# Reading the interface between a minibinder and a DUF3168 protein

The binder covers a broad face of β-strands, and the loops around it, on a DUF3168 domain-containing protein from Actinomycetes. This surface mixes aromatic side chains with small polar ones, and an aspartate-rich loop runs along one side. The binder, a 90-residue minibinder, meets it with three strands, a helix and nearby loops.

Target sequence: MPMAASESIARQQLYRYFLDTLRMLPVELSLSVHNAAVPTAAFDVGTTLPCDDSDDGRTGPLYFDISYWLIGTTPASSDAVIDLVVGAWAALGWRTRTGRTTRPRSAFCRTPDYYGLAVQQSVDGHLSLSGSTPPFPPDTAGGAPLPRTIEHP

Starting binder sequence: MKQKVSVVIKSFGDLLKILILNEKGDFLVQRIVETPKQAIYAFEHFLNKNPNVEIDYVDLRGIKSEKDKEFIKKEIKKILKKRGIKYKLK

Here is the predicted structure of the unmutated complex.
């Protein structure tokens, strides 16, 4: 498992992978912690968590995870968009696995440098796009927050 | 009024998916994790950020590994007992 040099470096690379995903889509979508269509469910601006048992939040490596709603989709377009996201990841050369073929659907990919990205469908057909970093040293935790909204590049 | 949530942990290939849902079934937490311990850390982090939450149910029926299911069941029980939070196990 590769290790990132710092949380700040890992967060910035994850941000670039979100942009790469959006750039590969044939439709202009954005990401936001808040979706007006899902007013009762907003995401936080990311979470840093321990990787293993020796790391009760004390000495072991950490990783960062963040989730967004995918903005610009509808429940009707949801299945088509998840297929486009999976296709984008495949075109980028990121190892991709898919779950069920019926709603709620999900897919996950792993970048060569060990970032994880997931697209997940809610029961009502809304899509979230989340990402996780490789481990980084606990003494490097912190850094500038990722934005609450990532506009289409 | 306290927020009431439900927790679902299930297998996704060799990975695990953790969902924490509000009463309408919308995602408050939705993550794919590599290990049972990571699922527990995500759950515990959610509780730390939401100290006044109530839990309706915890659904572990979708976990394929019996070893993983038993580990997760024990850890969730320990965490919720420590916090005085009641729940229904599915």
């Amino acid at each position: 498992m590769p290790m990132a040099a710092s949380e700040s470096i890992a967060r910035q690379q994850l941000y670039r992978y979100f942009l790469d995903t959006l750039r590969m889509l044939p439709v202009e979508l954005s990401l936001s912690v808040h979706n007006a269509a899902v007013p009762t469910a907003a995401f936080d601006v990311g979470t840093t968590l321990p990787c293993d048992d020796s790391d009760d939040g004390r000495t072991g490596p950490l990783y960062f995870d963040i989730s967004y709603w995918l903005i610009g989709t509808t429940p009707a377009s949801s299945d088509a968009v998840i297929d486009l996201v999976v296709g984008a990841w495949a075109a980028l050369g990121w190892r991709t696995r898919t779950g069920r073929t019926t709603r709620p659907r999900s897919a996950f990919c792993r970048t060569p440098d060990y970032y994880g990205l997931a697209v997940q469908q809610s029961v009502d057909g809304h899509l979230s796009l989340s990402g996780s970093t490789p481990p980084f040293p606990p003494d490097t935790a912190g850094g500038a927050p990722l934005p609450r909204t990532i506009e289409h590049p | 009024m306290k927020q009431k949530v439900s927790v679902v942990i299930k297998s996704f290939g060799d990975l695990l998916k953790i969902l924490i849902l509000n009463e309408k079934g919308d995602f408050l937490v939705q993550r794919i994790v590599e290990t049972p311990k990571q699922a527990i850390y995500a759950f515990e982090h959610f509780l730390n950020k939401n100290p006044n939450v109530e839990i309706d149910y915890v659904d572990l029926r979708g976990i394929k590994s019996e070893k993983d299911k038993e580990f997760i069941k024990k850890e969730i029980k320990k965490i919720l007992k420590k916090r005085g939070i009641k729940y229904k196990l599915k």

Every statement about binding here is a prediction from a modeled interface, with structures and outcomes alike computed rather than measured. Each candidate is made from, and compared with, the best design so far, called the reference. All mutations are in the binder, and target residues are always identified as such.

## The strands and the helix

The first candidate has lysine in place of Arg31, a third-strand residue that lies against the target's Asp65 and forms a salt bridge with it. It is predicted to bind much more weakly. Lysine keeps the salt bridge and Lys17 gains contact with target Gln120, but Phe12 loses target Thr98, and Phe27 loses target Phe43 and Trp69. Charge alone seems insufficient: arginine's longer reach and flat tip may help seat the whole binder.

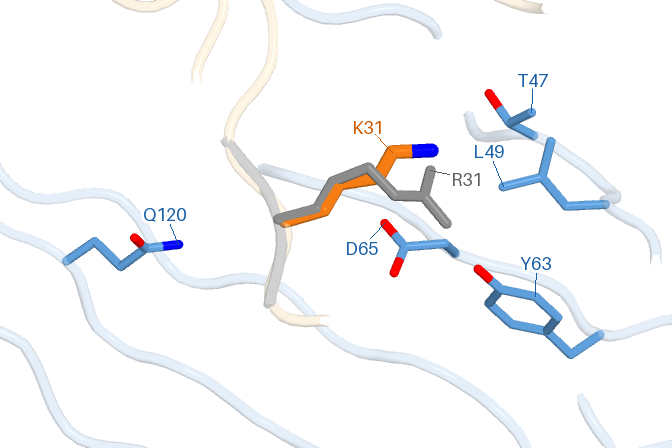
Lysine (orange) in place of Arg31 (gray), with target residues in blue, including Thr47, Leu49 and Asp65. Throughout, dashed lines are the polar contacts of just the one model drawn; the text goes by what most predictions agree on, which may be fewer bonds.

Next comes glutamate in place of Ala42, a helix residue that just grazes the target's Leu49. This mutation is expected to hurt badly, and the binder can no longer be placed reliably on the target. A larger, charged side chain is probably hard to accommodate beside that leucine.

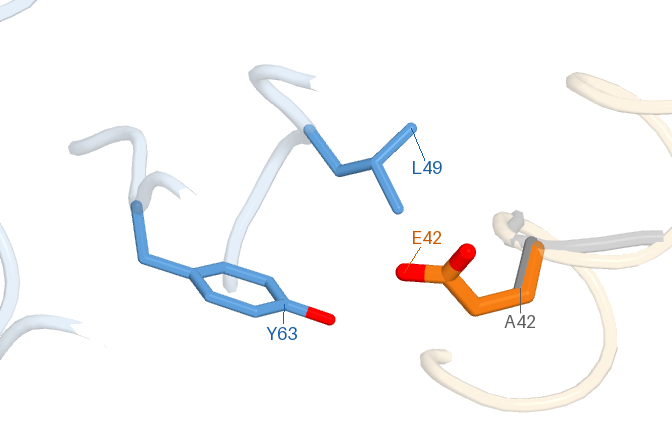
Glutamate in place of Ala42, laid onto the earlier design's pose beside target Leu49 and Tyr63.

Alanine in place of Pro36 alters a helix residue with no lasting target contact. Binding is predicted to be strongly impaired. Alanine makes no lasting contact either, while Lys49 loses its salt bridge to target Asp44. The local contacts do not explain so large an effect, though proline may help set the start of the helix.

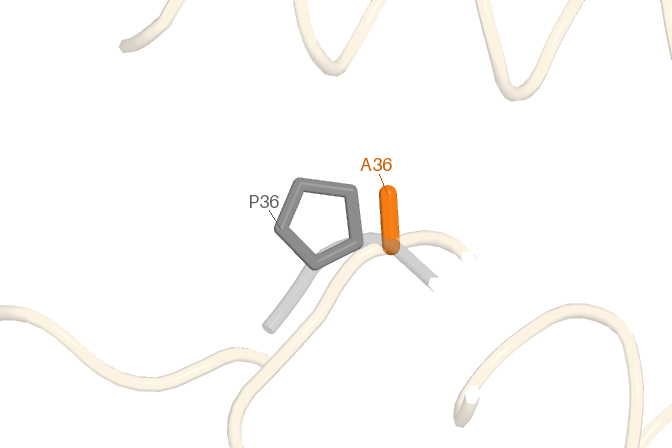
Alanine in place of Pro36, with no target residue near enough to draw.

On the second strand, alanine in place of Lys17 removes a side chain that hydrogen-bonds to the target's Ser106. The candidate is predicted to bind far more weakly, and its position on the target is uncertain. A methyl group cannot supply that polar link, which may account for the loss.

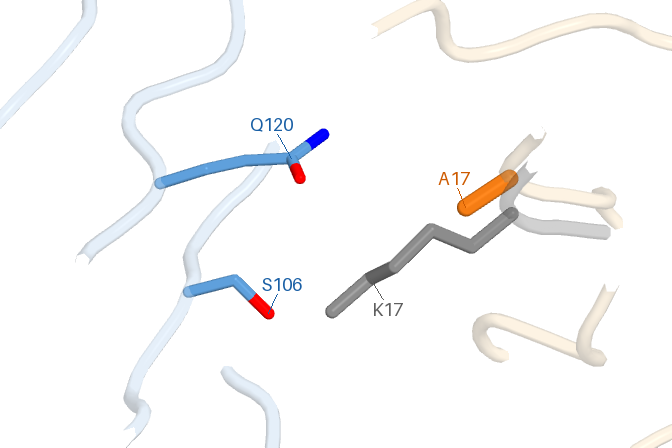
Alanine in place of Lys17, near target Ser106 and Gln120.

Back on the helix, arginine in place of Tyr41 replaces a ring that rests against the target's Pro50. This is expected to hurt greatly, and no dependable bound arrangement emerges. Aromatic rings stack well on proline, and a flexible, charged chain is probably a poor substitute.

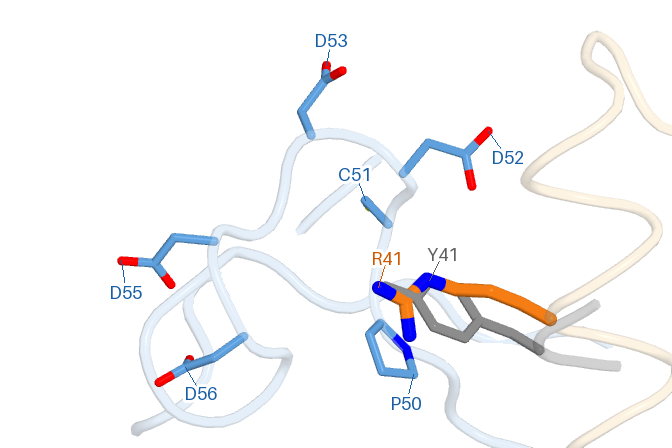
Arginine in place of Tyr41, beside target Pro50, Cys51 and neighboring aspartates.

One candidate combines serine in place of Thr35 with arginine in place of Gln38. Thr35, in the loop before the helix, has no stable partner, while Gln38, on the helix, only brushes the target's Cys51 and Tyr63. The pair is predicted to improve binding, and this candidate replaces the starting design as the reference.

Ser35 now touches and hydrogen-bonds to target Asp52, and Arg38 settles against target Cys51 and Tyr63. Farther away, Lys17 meets target Gln120 and Gln30 gains a hydrogen bond to target Ser67. Fuller contact around the acidic loop plausibly helps, but neither mutation can be credited alone.

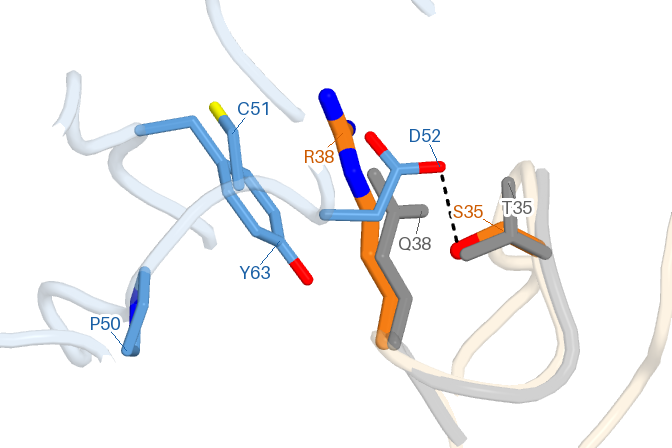
Serine in place of Thr35 and arginine in place of Gln38, with target Pro50, Cys51, Asp52 and Tyr63.

Asparagine in place of Arg31 returns to the third strand, where the reference's arginine pairs with target Asp65 and also hydrogen-bonds to target Thr47. Much weaker binding is predicted, with no trustworthy placement. Asparagine is short and neutral. Taken with the lysine result, this suggests that the site needs arginine's shape and reach, and probably its charge too.

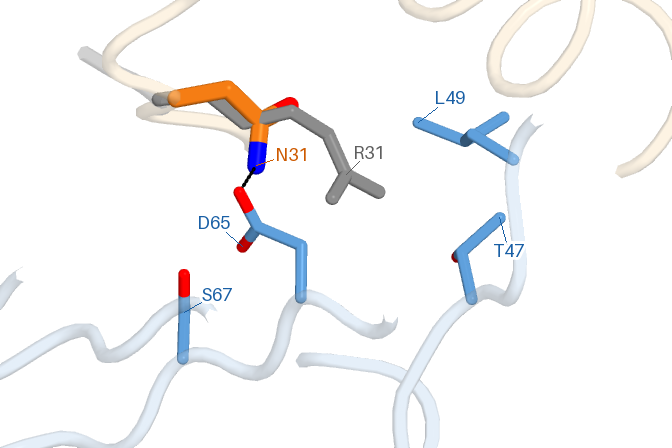
Asparagine in place of Arg31, near target Thr47, Leu49, Asp65 and Ser67.

On the first strand, methionine in place of Phe12 exchanges a ring that spreads across the target's Arg97, Thr98, Gly99, Ser106, Ala107 and Phe108. The mutation is predicted to impair binding severely, leaving the complex ill defined. Methionine is also hydrophobic, so the patch appears to favor a broad, rigid ring in particular.

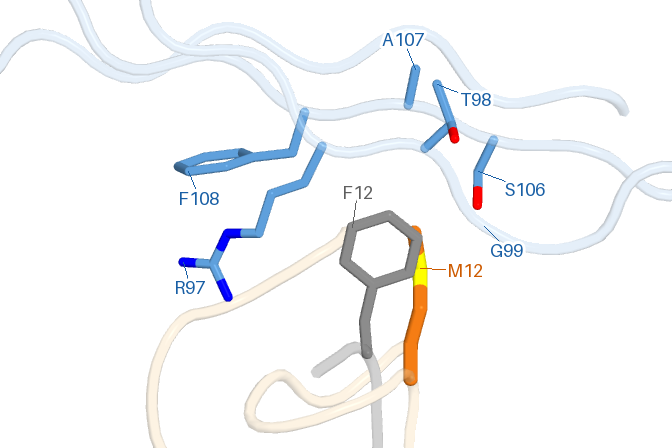
Methionine in place of Phe12, with target residues including Arg97, Gly99, Ser106 and Phe108.

Serine in place of Ala42 revisits the helix position that skims target Leu49. The candidate is predicted to bind more tightly and becomes the reference. Serine itself still scarcely reaches that leucine, but Arg31 now leans on it, and Arg38 hydrogen-bonds to the backbone of target Cys51. In exchange, Arg31 loses its bond to target Thr47 and Ser35 leaves target Asp52. Unlike glutamate, serine may be small enough to fit while nudging its neighbors into a better arrangement.

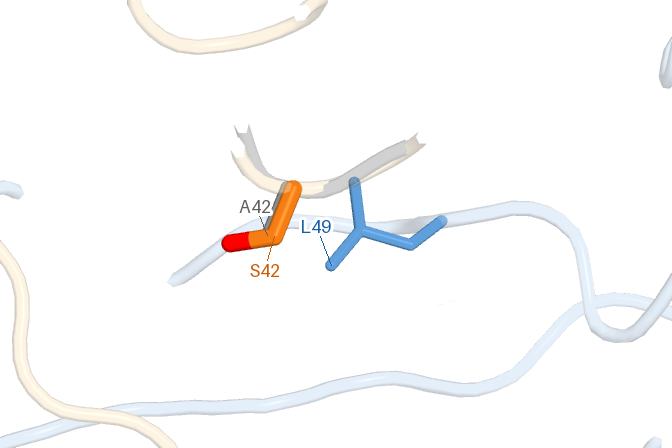
Serine in place of Ala42, beside target Leu49.

Glutamate in place of Lys17 reverses the charge of a second-strand residue that hydrogen-bonds to target Ser106 and lies against target Gln120. It is expected to hurt a great deal. Glutamate hydrogen-bonds to both partners, and Arg31 and His45 gain bonds to target Thr47. However, Asn22 loses its bond to the backbone of target Thr40, and Phe27 comes away from target Phe43 and Trp69. Together with the alanine result, this suggests that a long, positive side chain helps align the binder.

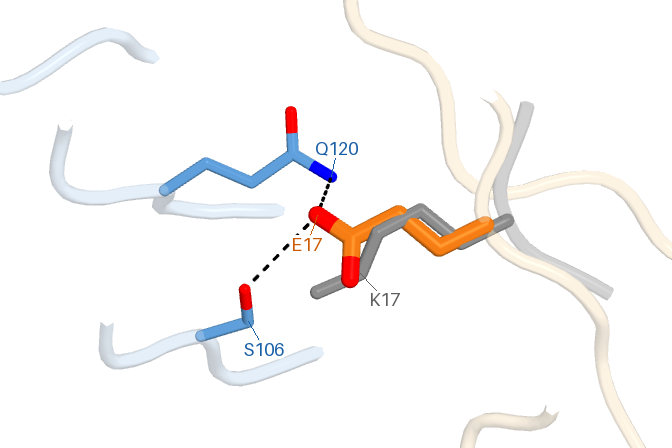
Glutamate in place of Lys17, with target Ser106 and Gln120.

## The loops and their neighbors

Methionine in place of Gly25 adds a side chain where a binder loop lightly meets the target's Val123. Predicted binding is essentially unchanged, so the reference stays. Methionine makes the same glancing contact, and Tyr41 gains a hydrogen bond to the backbone of target Ser54. The added bulk seems to find little to bury itself against.

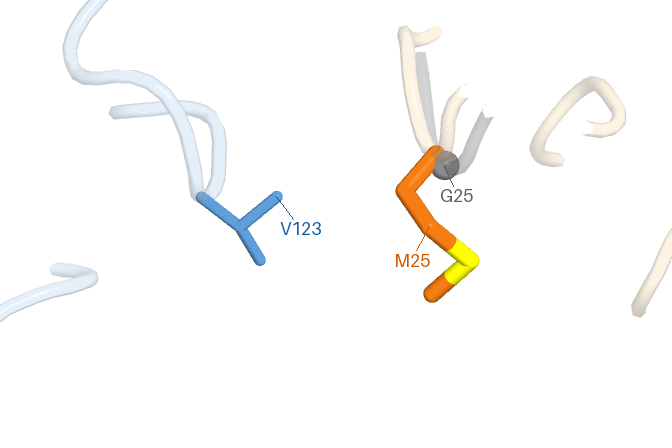
Methionine in place of Gly25, near target Val123.

Another candidate carries tryptophan in place of Asp14 and valine in place of Arg38. In the reference, loop residue Asp14 forms a salt bridge with target Arg97, while Arg38 lies against target Cys51 and Tyr63 and bonds to that cysteine's backbone. Together the mutations are predicted to impair binding, and neither is kept.

Tryptophan hardly reaches target Arg97, and valine contacts target Cys51, Asp52 and Tyr63 without the backbone bond. Ser35 regains target Asp52 and Lys17 bonds to target Gln120, but Gln30 loses hydrogen bonds to target Ser67 and Gln120, and Ile32 loses target Ala118. The missing salt bridge is a plausible cause, though the two mutations cannot be separated.

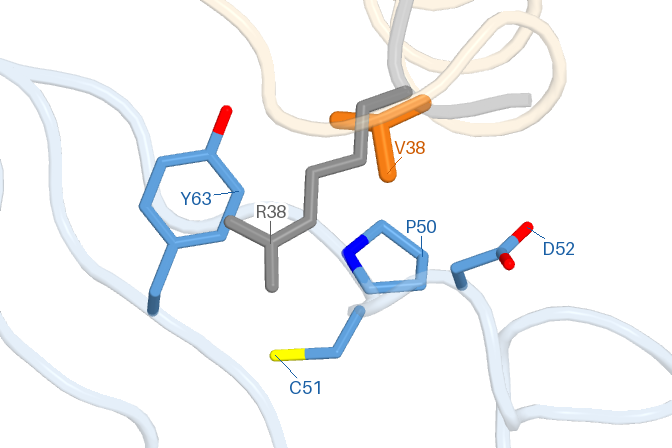
Valine in place of Arg38, with target Pro50, Cys51, Asp52 and Tyr63.

Leucine in place of Phe27 arrives together with alanine in place of Ile32. From its loop, Phe27 nestles among the target's Phe43, Trp69, Gln120, Gln121, Ser122 and Ser128, while Ile32, on the third strand, covers target Phe108 and Ala118. This candidate is predicted to bind far more weakly, and the model cannot settle on how it sits. Both side chains shrink, probably leaving gaps, but either mutation could be mainly responsible.

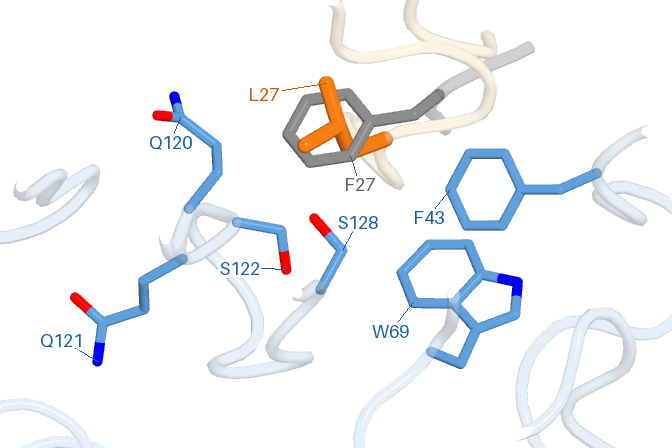
Leucine in place of Phe27, among target residues including Phe43, Trp69 and Gln120.

Asparagine in place of Lys24 changes a loop residue in faint contact with the target's Thr40. It is expected neither to help nor to hurt, and is not carried forward. Asparagine hydrogen-bonds to that threonine, and Ser35 and Lys37 engage target Asp52, while Arg38 loses its bond to the backbone of target Cys51. These changes may cancel, or the new bond may merely replace one to water.

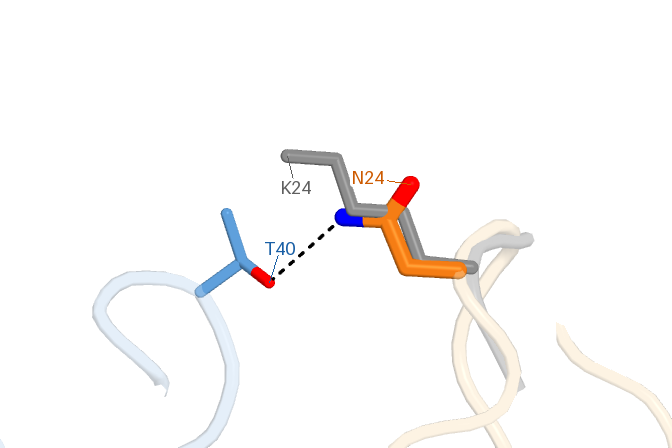
Asparagine in place of Lys24, beside target Thr40.

In the loop after the third strand, lysine in place of Glu34 replaces a residue that forms a salt bridge with target Arg110 and both touches and hydrogen-bonds to target Tyr114. The candidate is predicted to bind about as well as the reference, which is retained. Lysine contacts target Met1 instead. Again Ser35 and Lys37 pick up target Asp52, and Arg38 gives up its bond to target Cys51. The glutamate's contacts may be worth little, as is common for exposed charge pairs.

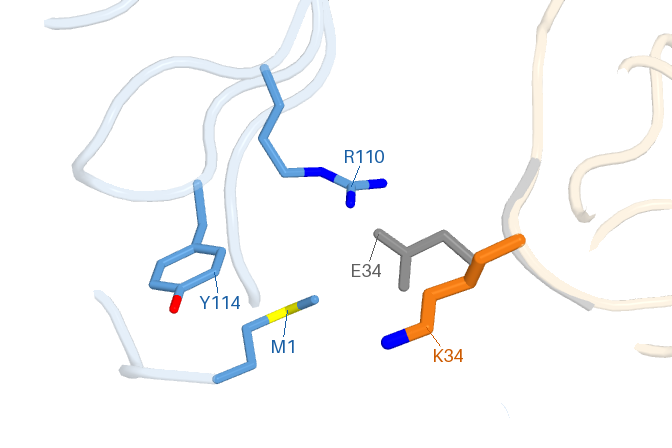
Lysine in place of Glu34, with target Met1, Arg110 and Tyr114.

## The target's strand face and acidic loop

Proline in place of Gln30 alters a third-strand residue that rests on the target's Phe43, Gln120 and Ser128. The glutamine hydrogen-bonds to target Ser67, Gln120 and Ser128, and its backbone also bonds to the first of these. The mutation is expected to help, and the candidate becomes the reference.

Proline sits against target Phe43 and Ser67, with its backbone hydrogen-bonded to target Gln120 and Ser130. Ile32 gains target Gln120, and Ser35 and Lys37 gain target Asp52, while Arg38 loses its bond to the backbone of target Cys51. Proline often disrupts strands, but here its ring may fit the surface and fix the backbone in a useful shape.

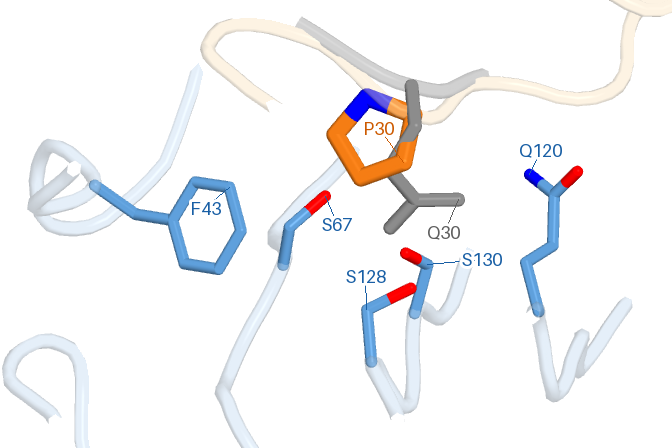
Proline in place of Gln30, with target Phe43, Ser67, Gln120, Ser128 and Ser130.

Lysine in place of Arg38 changes a helix residue that now contacts target Cys51, Asp52 and Tyr63 and forms a salt bridge with the aspartate. No appreciable change in binding is predicted, so arginine stays. Lysine touches the same residues without the salt bridge, and Glu34 loses target Tyr114. A long side chain lying across this patch may matter more than the exact charge pairing.

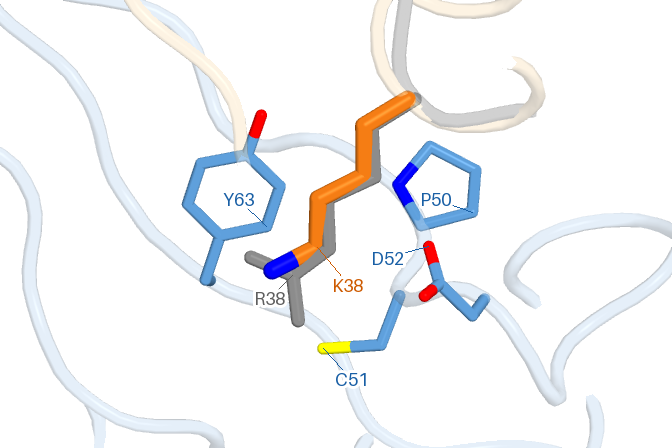
Lysine in place of Arg38, beside target Pro50, Cys51, Asp52 and Tyr63.

## The whole interface

The best design overall has proline in place of Gln30, serine in place of Thr35, arginine in place of Gln38 and serine in place of Ala42. It is predicted to bind far more tightly than the starting design, and its interface is modeled with confidence.

Final binder sequence: MKQKVSVVIKSFGDLLKILILNEKGDFLVPRIVESPKRAIYSFEHFLNKNPNVEIDYVDLRGIKSEKDKEFIKKEIKKILKKRGIKYKLK

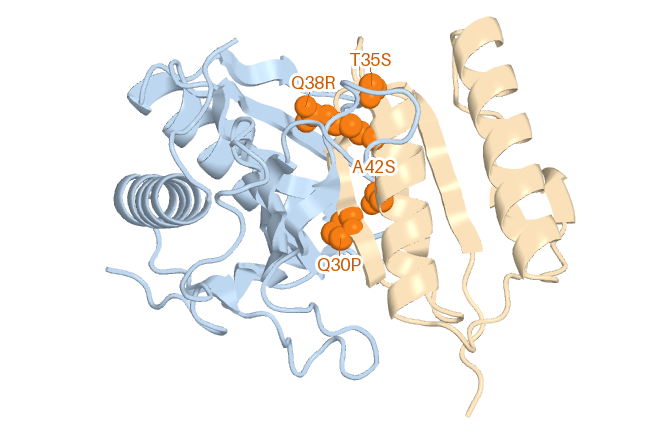
The final complex, with the target pale blue, the binder pale orange and side chains that differ from the start as orange spheres.

The predictions favor aromatic rings at binder position 12, over the patch around target Gly99 and Ser106, and at position 41, against target Pro50. They also favor keeping the bulk of Phe27 and Ile32, beside target Trp69 and Phe108 respectively, although those two are tested only together. Among polar contacts, they prefer arginine at position 31, facing target Asp65, and lysine at position 17, facing target Ser106.

For shape, the predictions favor proline at positions 30 and 36 and a small residue at position 42, with serine the best of those tried. Near target Asp52, they support Ser35 combined with arginine or lysine at position 38. Loop positions 24, 25 and 34 each tolerate the one replacement tried.

They argue against a large acidic residue at position 42, against removing or reversing the charge at position 17, and against combining tryptophan at 14 with valine at 38. Even similar side chains deserve caution at the main contacts, since lysine at 31 and methionine at 12 are each expected to hurt greatly.